# A nanobody against a PilT-like protein

An aspartate in a loop just past a helix is the most distinctive residue of this site, and several side chains of the starting nanobody converge on it. The target is a PilT-like protein from Actinomycetes, or possibly one domain of it.

Target: MLTAPEVIDLEVASVLRRAAASGRLPDRRADLAWNDLIDLPLRRAGHRPLLRRCWELRHTVTSYDAAYVALAEALDIVLVTADARLSRAPGITCEVEVLR

Starting nanobody: QVQLVESGGGLVQAGGSLRLSCAASGSTIRFSSRGWYRQAPGKQRELVAVIFKFGLIVYADSVEGRSTISSDNAKNTVYLQLSSLKPEDTAVYYCNAQVRTGERSRDRDDYWGQGTQVTVSS

In silico complex, binder last:
């Protein structure tokens, strides 16, 4: 099991570093870096909105997907997934791109 | 069109604190992120702190624990509180905002402030 700091570093460092440094968000960075994201509570300061959003999504998406969706919504980036059901999930506010 | 106006820079002794402010002007601004970057002489511009939607925050390792970013959405203003300042924090600090320009996540523009000098004396 990854600890919260390790999960946060994986999620945040690769996506945010690219987004902040480049000034624009790439098409595919979020999905490939985070394919193995484990649905773990984020406990760092300033991340409470992500936990709240994951809870709101509990009836819409699987627990594995909720953290990815919440993060993509917060970062305002495209969530790329192999699961077409995610692109049809009600109430998701991030753009979803389905891989074939 | 968005304009960013920075304030709060200056000269401070090591161990001191400063609060930087960045006010955005413009009608109906849809922020994707707001943040602070800095550039020291002879170095590349680097991230200091960024606040995303819903209060998600990222700090550069060099300032984590010594900085706090916050926003006042009613005033379209983002703040950077710097504390326990060190001479290596001396730099020009720039405000940045990413603003949505359309319905696609990729439809956004960057805006930058003019920069404000922070000088930390030993």
């Amino acid at each position: 099991m990854l600890t919260a700091p390790e999960v946060i570093d994986l999620e945040v460092a690769s996506v945010l570093r690219r987004a902040a440094a480049s000034g624009r968000l790439p098409d595919r960075r979020a999905d490939l870096a985070w394919n193995d994201l484990i649905d773990l509570p984020l406990r760092r300061a300033g991340h409470r909105p992500l936990l709240r959003r994951c809870w709101e999504l509990r009836h819409t998406v699987t627990s594995y997907d909720a953290a990815y969706v919440a993060l993509a919504e917060a970062l305002d980036i495209v969530l790329v997934t192999a699961d077409a059901r995610l692109s049809r999930a009600p109430g998701i506010t991030c753009e979803v791109e389905v891989l074939r | 069109q968005v304009q960013l106006v920075e304030s709060g820079g200056g000269l401070v002794q090591a161990g001191g604190s400063l609060r930087l402010s960045c006010a955005a002007s413009g009608s109906t601004i849809r922020f994707s992120s707001r943040g602070w970057y800095r550039q020291a002489p002879g170095k590349q511009r680097e991230l200091v702190a960024v606040i995303f939607k819903f209060g998600l925050i990222v700090y550069a390792d060099s300032v984590e624990g010594r900085s706090t970013i916050s926003s006042d959405n009613a005033k379209n203003t983002v703040y950077l509180q710097l504390s326990s300042l060190k001479p290596e924090d001396t730099a020009v600090y720039y405000c940045n905002a990413q603003v949505r320009t359309g319905e696609r996540s990729r439809d956004r523009d960057d805006y930058w402030g003019q920069g404000t000098q922070v000088t930390v004396s030993s």

All structures, and all verdicts on whether an edit strengthens, weakens or maintains binding, come from computation rather than measurement. Numbering is sequential along each chain, with no antibody scheme. Each design is built on and compared with the reference, the best design so far, initially the starting nanobody.

## CDR3 and the target's loops

The binder's Ser105 rests against target Ile77 and hydrogen-bonds through its backbone to Glu95. With that acid nearby, what does S105R do?

Result: It is predicted to be very harmful, and no reliable binding arrangement emerges. Arginine may be too long for the space, whatever the appeal of its charge.

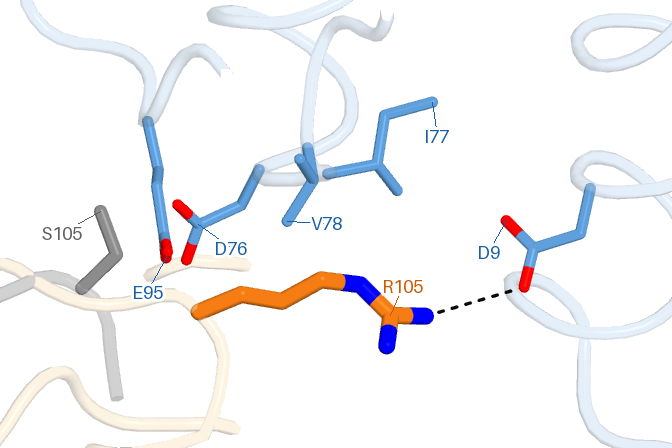
S105R near target Ile77 and Glu95, with the old side chain gray, the new one orange and target residues blue, as in all close-ups. The close-ups each come from a single predicted structure, whose polar contacts are dashed; a bond that most other predictions lack is treated as absent in the text.

What about S105T at the same spot, together with V58Y in CDR2, where valine makes no lasting target contact?

Result: The pair is predicted to be harmless but no better, so the reference stays. Thr105 keeps serine's contacts and adds packing on Val78 and another hydrogen bond to Glu95, while Tyr58 grazes target Arg43. The nanobody shifts, parting its Leu56 from Leu50 and its Arg106 from Val78 and Glu97. Gains and losses may cancel.

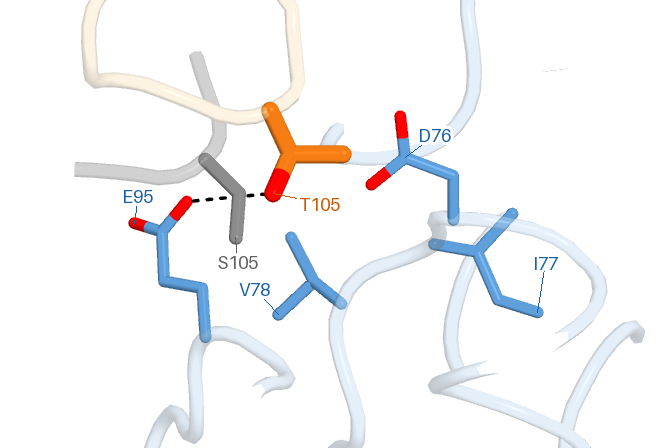
S105T beside target Ile77, Val78 and Glu95.

Can S105N replace the serine at Ile77 and Glu95, alongside Q98T at a CDR3 glutamine with no steady hold on the target?

Result: These edits are expected to hurt badly. The model cannot place the binder with confidence, and either edit could be responsible.

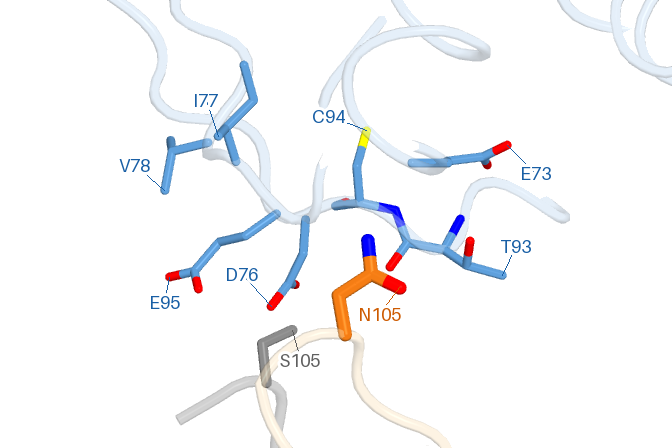
S105N near target Ile77, Val78 and Glu95.

The binder's Arg106 lies against target Val78 and forms a salt bridge with Glu97. What if R106T accompanies S105T?

Result: Large harm is predicted, with no trustworthy complex. Since Thr105 is tolerated beside Tyr58, losing the arginine's contacts is a plausible cause, though the edit is not isolated.

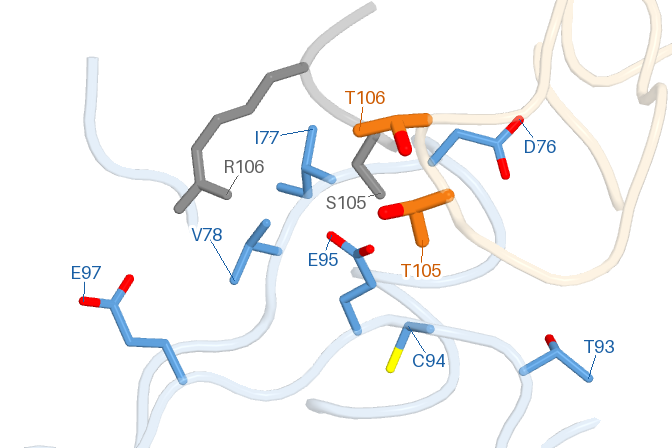
S105T and R106T near target Val78, Glu95 and Glu97.

## The helix and the loop at Asp76

In CDR2, Phe54 covers target Glu73 and Ala74, while Leu56 touches Leu50, Ala74 and Leu75. How do F54L and L56Q fare together?

Result: They are expected to hurt severely, leaving the docking uncertain. Removing a ring and putting a polar amide against leucines could each weaken this largely nonpolar contact.

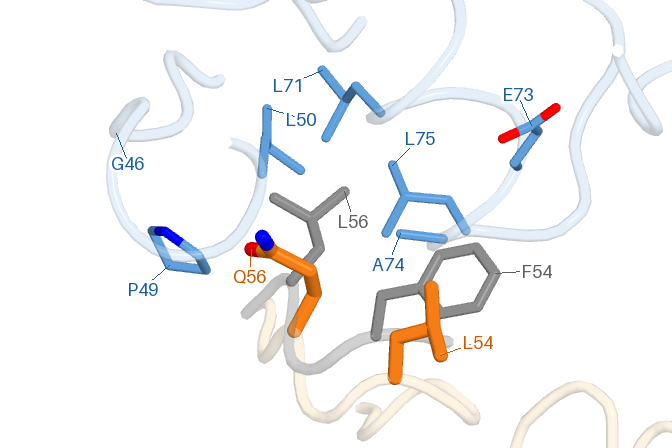
F54L and L56Q near target Leu50, Glu73, Ala74 and Leu75.

The binder's Arg108 leans on target Asp76 and hydrogen-bonds to its backbone. What follows from R108P?

Result: The edit is predicted to be harmful, and the binder's position becomes unclear. Proline cannot donate a hydrogen bond and restricts the backbone, either of which might matter.

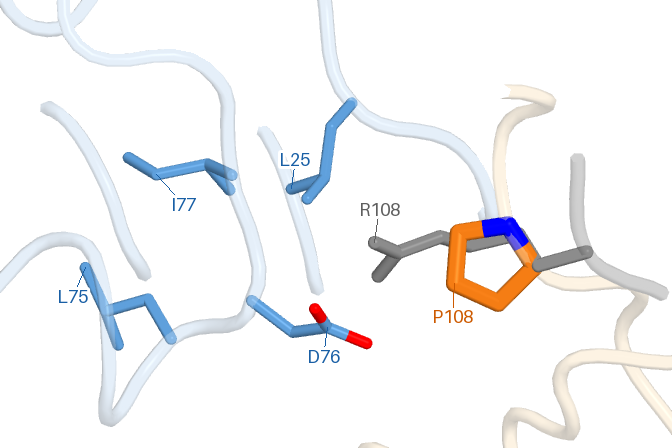
R108P overlaid on the reference's pose, near target Leu75, Asp76 and Ile77.

The binder's Lys53 touches target Ala74 and Asp76, making a backbone hydrogen bond with the first and a salt bridge with the second. What happens with K53Y plus S105W at the Ile77 contact?

Result: The combination is predicted to be very harmful and yields no dependable pose. Lost charge at 53 or excess bulk at 105 could account for it.

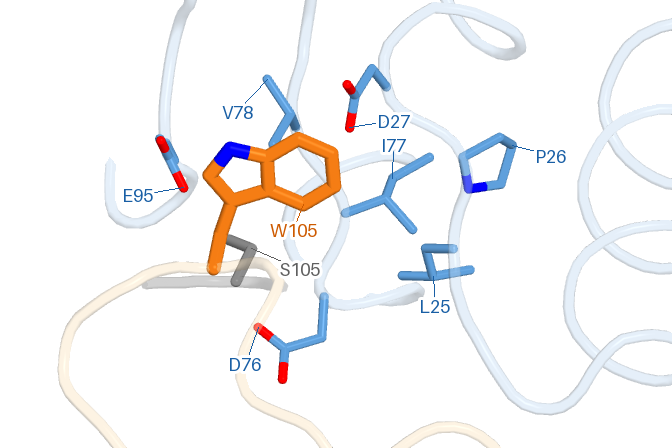
S105W overlaid on the reference's pose, near target Asp76, Ile77, Val78 and Glu95.

The binder's Gln98 has no persistent target contact. What does Q98L do alone?

Result: It is expected to hurt greatly, and no convincing complex forms. The contacts do not explain this. Glutamine may help shape CDR3, which would also fit the design containing Q98T.

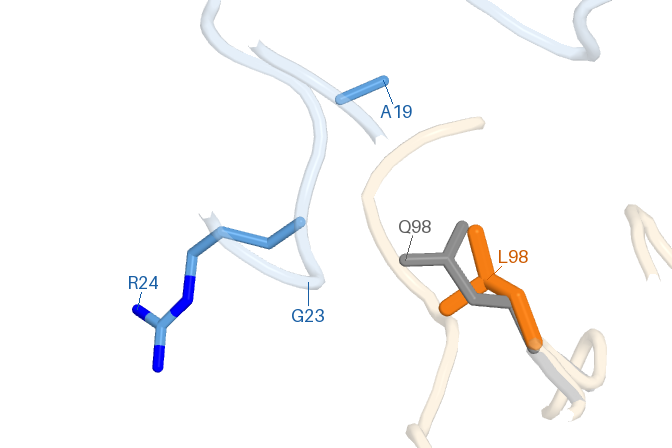
Q98L overlaid on the reference's pose, with target Ala19, Gly23 and Arg24.

The binder's Gly55 only brushes target Gly46 and Pro49. How does G55I fare there?

Result: G55I is predicted to be strongly harmful, with the binding mode unresolved. A branched side chain may crowd the target or disfavor a CDR2 turn that glycine makes easily.

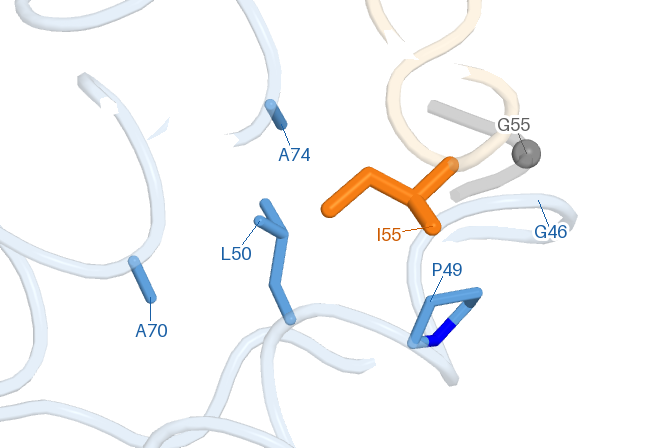
G55I overlaid on the reference's pose, near target Gly46, Pro49 and Leu50.

## The strand at Arg43 and the CDR3 contacts

The binder's Val58 still makes no lasting contact with the target. What does V58F do?

Result: It is predicted to be helpful, and this design becomes the reference. Phe58 settles against target Arg43 and the pose shifts. Binder Arg100 now also packs against Asp76, while Leu56 leaves Leu50 and Arg106 leaves Val78 and Glu97. The ring probably reaches surface that valine cannot. The earlier Tyr58 only grazes Arg43, but it comes with another edit, so its hydroxyl cannot be blamed.

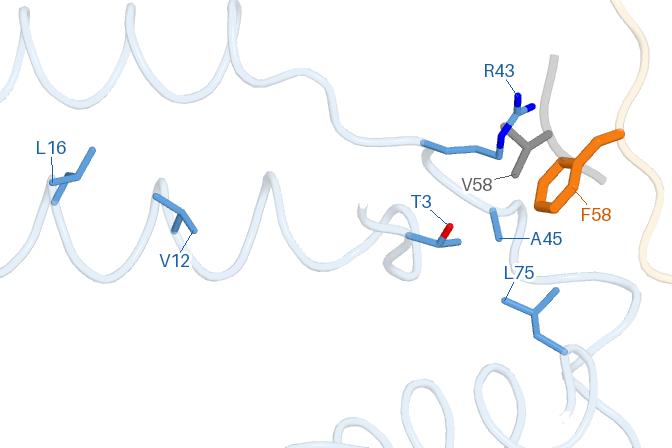
V58F near target Thr3, Arg43 and Ala45.

In this reference, binder Ser105 still meets Ile77 and Glu95. What is the effect of S105F?

Result: This edit is expected to hurt. The binder moves, Phe105 lies against Asp76, Val78 and Glu95, and Arg108 gains a hydrogen bond to the Leu75 backbone. These apparently do not repay the lost Ile77 contact and backbone hydrogen bond to Glu95.

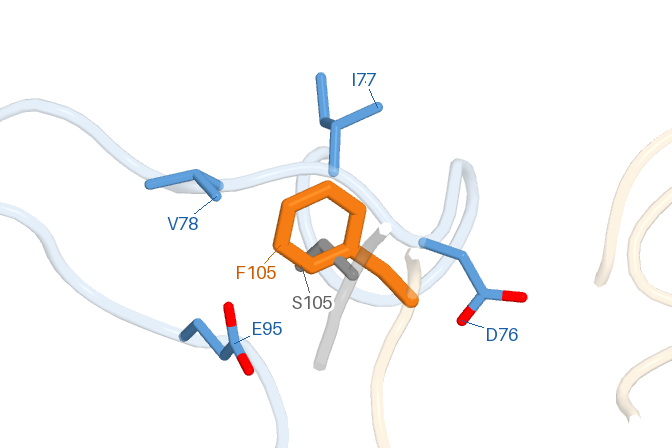
S105F among target Asp76, Ile77, Val78 and Glu95.

The binder's Arg108 retains its hydrogen bond to the Asp76 backbone. What about reversing its charge with R108E?

Result: Severe harm is predicted, and the model settles on no credible arrangement. Glutamate's side chain, like proline's, cannot donate that bond, and Asp76 probably repels it too.

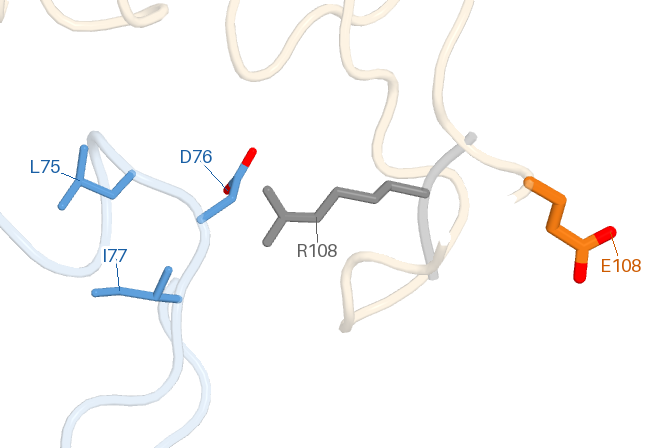
R108E overlaid on the reference's pose, near target Leu75, Asp76 and Ile77.

## CDR2 along the helix

The binder's Leu56 now touches target Ala74 and Leu75. What comes of shortening it with L56V?

Result: The edit is expected to help and is carried forward with Phe58. Val56 contacts Leu71 and Leu75. As the pose adjusts, Arg108 gains a hydrogen bond to the Leu75 backbone, and binder Ser32 stops packing against Asp76. A shorter nonpolar side chain may let CDR2 seat better.

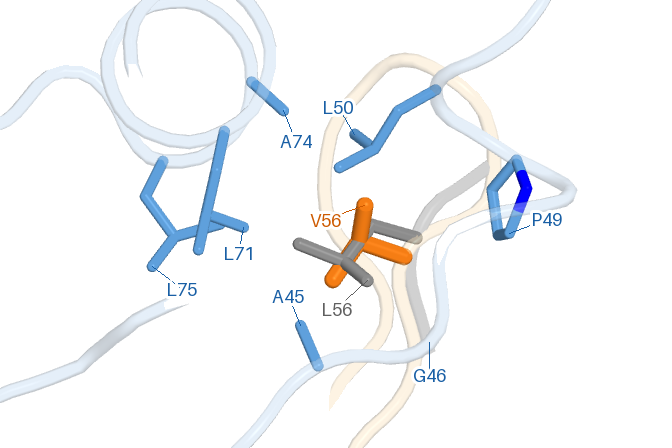
L56V near target Leu71, Ala74 and Leu75.

The binder's Phe52 rests on target Leu75, and Arg106 no longer has a steady partner. How do F52Y and R106T fare together?

Result: The pair is predicted to be helpful, and both edits join the reference. Tyr52 stays on Leu75, Thr106 makes no lasting contact, and Ser32 packs against Asp76 again. The contacts explain little, and neither edit can take the credit. Unlike the earlier R106T, this one has no salt bridge to sacrifice, which may be why it is tolerated.

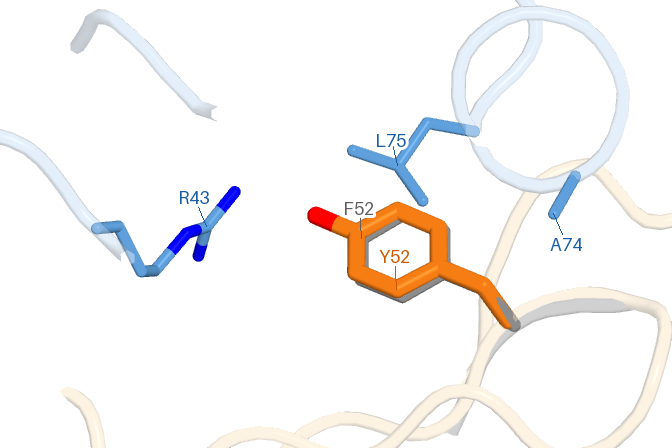
F52Y near target Arg43, Ala74 and Leu75.

Binder Lys53 now hydrogen-bonds to the backbones of target Glu73 and Ala74, touches Ala74 and pairs with Asp76. Phe31 in CDR1 has no stable target contact. What do K53T and F31Q do?

Result: They are expected to hurt badly, and the binder cannot be placed reliably. As with K53Y, the salt bridge is removed, but an effect of F31Q on loop shape cannot be excluded.

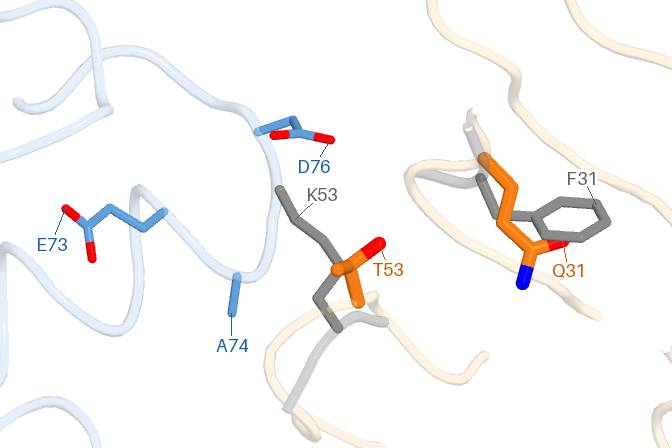
K53T and F31Q overlaid on the reference's pose, with target Glu73, Ala74 and Asp76.

## CDR3 at Glu95 and Asp76

Binder Ser105 still touches Ile77 and now hydrogen-bonds to Glu95 through both backbone and side chain. How does S105F fare in this setting?

Result: It is again predicted to be harmful. The ring touches Val78 and Glu95, but the serine's hydrogen bonds and Ile77 contact vanish, along with Ser32's packing on Asp76 and the salt bridge from binder Arg104 to Glu95. Bulk here seems to disturb the neighbors too.

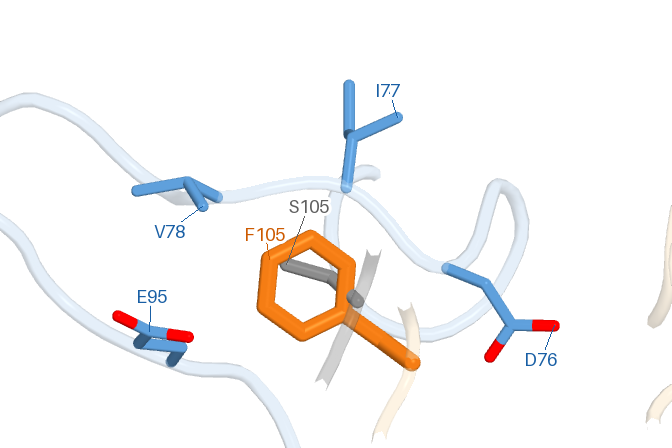
S105F beside target Ile77, Val78 and Glu95.

The binder's Arg100 both lies against Asp76 and forms a salt bridge with it. What does R100L do?

Result: It is predicted to be harmless, with no gain, so the reference keeps arginine. Leu100 preserves the packing without the charge. This salt bridge may add little because Lys53 already pairs with Asp76.

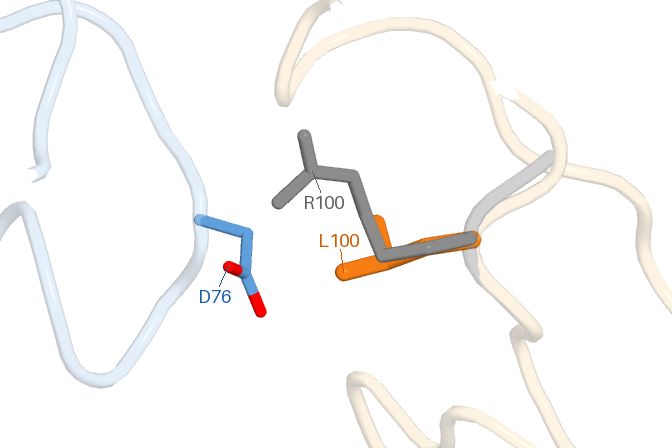
R100L beside target Asp76.

## The whole interface

The best design carries F52Y, L56V, V58F and R106T. It is predicted to bind far better than the starting nanobody, and its modelled interface is moderately confident.

Final nanobody: QVQLVESGGGLVQAGGSLRLSCAASGSTIRFSSRGWYRQAPGKQRELVAVIYKFGVIFYADSVEGRSTISSDNAKNTVYLQLSSLKPEDTAVYYCNAQVRTGERSTDRDDYWGQGTQVTVSS

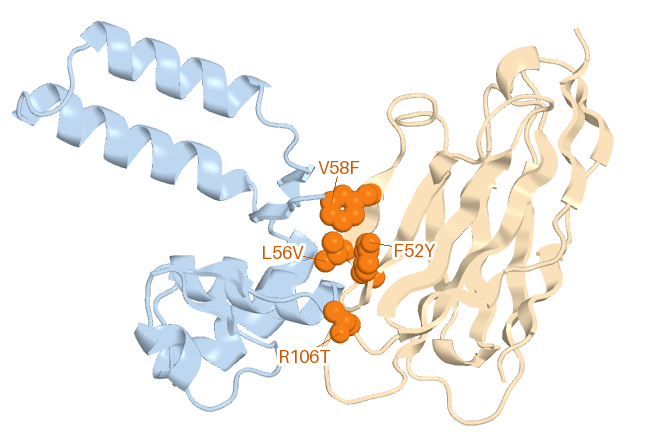
The final complex, with the target pale blue, the binder pale orange and side chains that differ from the start as orange spheres.

The predictions favor a largely nonpolar CDR2 face against the target's helices and nearby strands. Phe58 covers Thr3, Arg43 and Ala45, and the compact Val56 fits against Pro49, Leu71 and Leu75. Rings at binder positions 52 and 54 complete the face, with Tyr52 on Leu75 and Phe54 on target Arg53, Ala70, Glu73 and Ala74.

Around target Asp76, they favor hydrogen-bond donors and positive charge, supplied by binder Ser32, Lys53 and Arg108, although the evidence for lysine comes only from paired edits and Ser32 is never varied. Position 100 accepts leucine as well as arginine. At Ile77 and Glu95, binder position 105 suits a small hydroxyl side chain, serine or possibly threonine, with Arg104 forming a salt bridge alongside.

The predictions argue against bulk at binder position 105, proline or an acid at 108, and isoleucine in place of Gly55. They also favor keeping Gln98, even though it makes no steady contact with the target.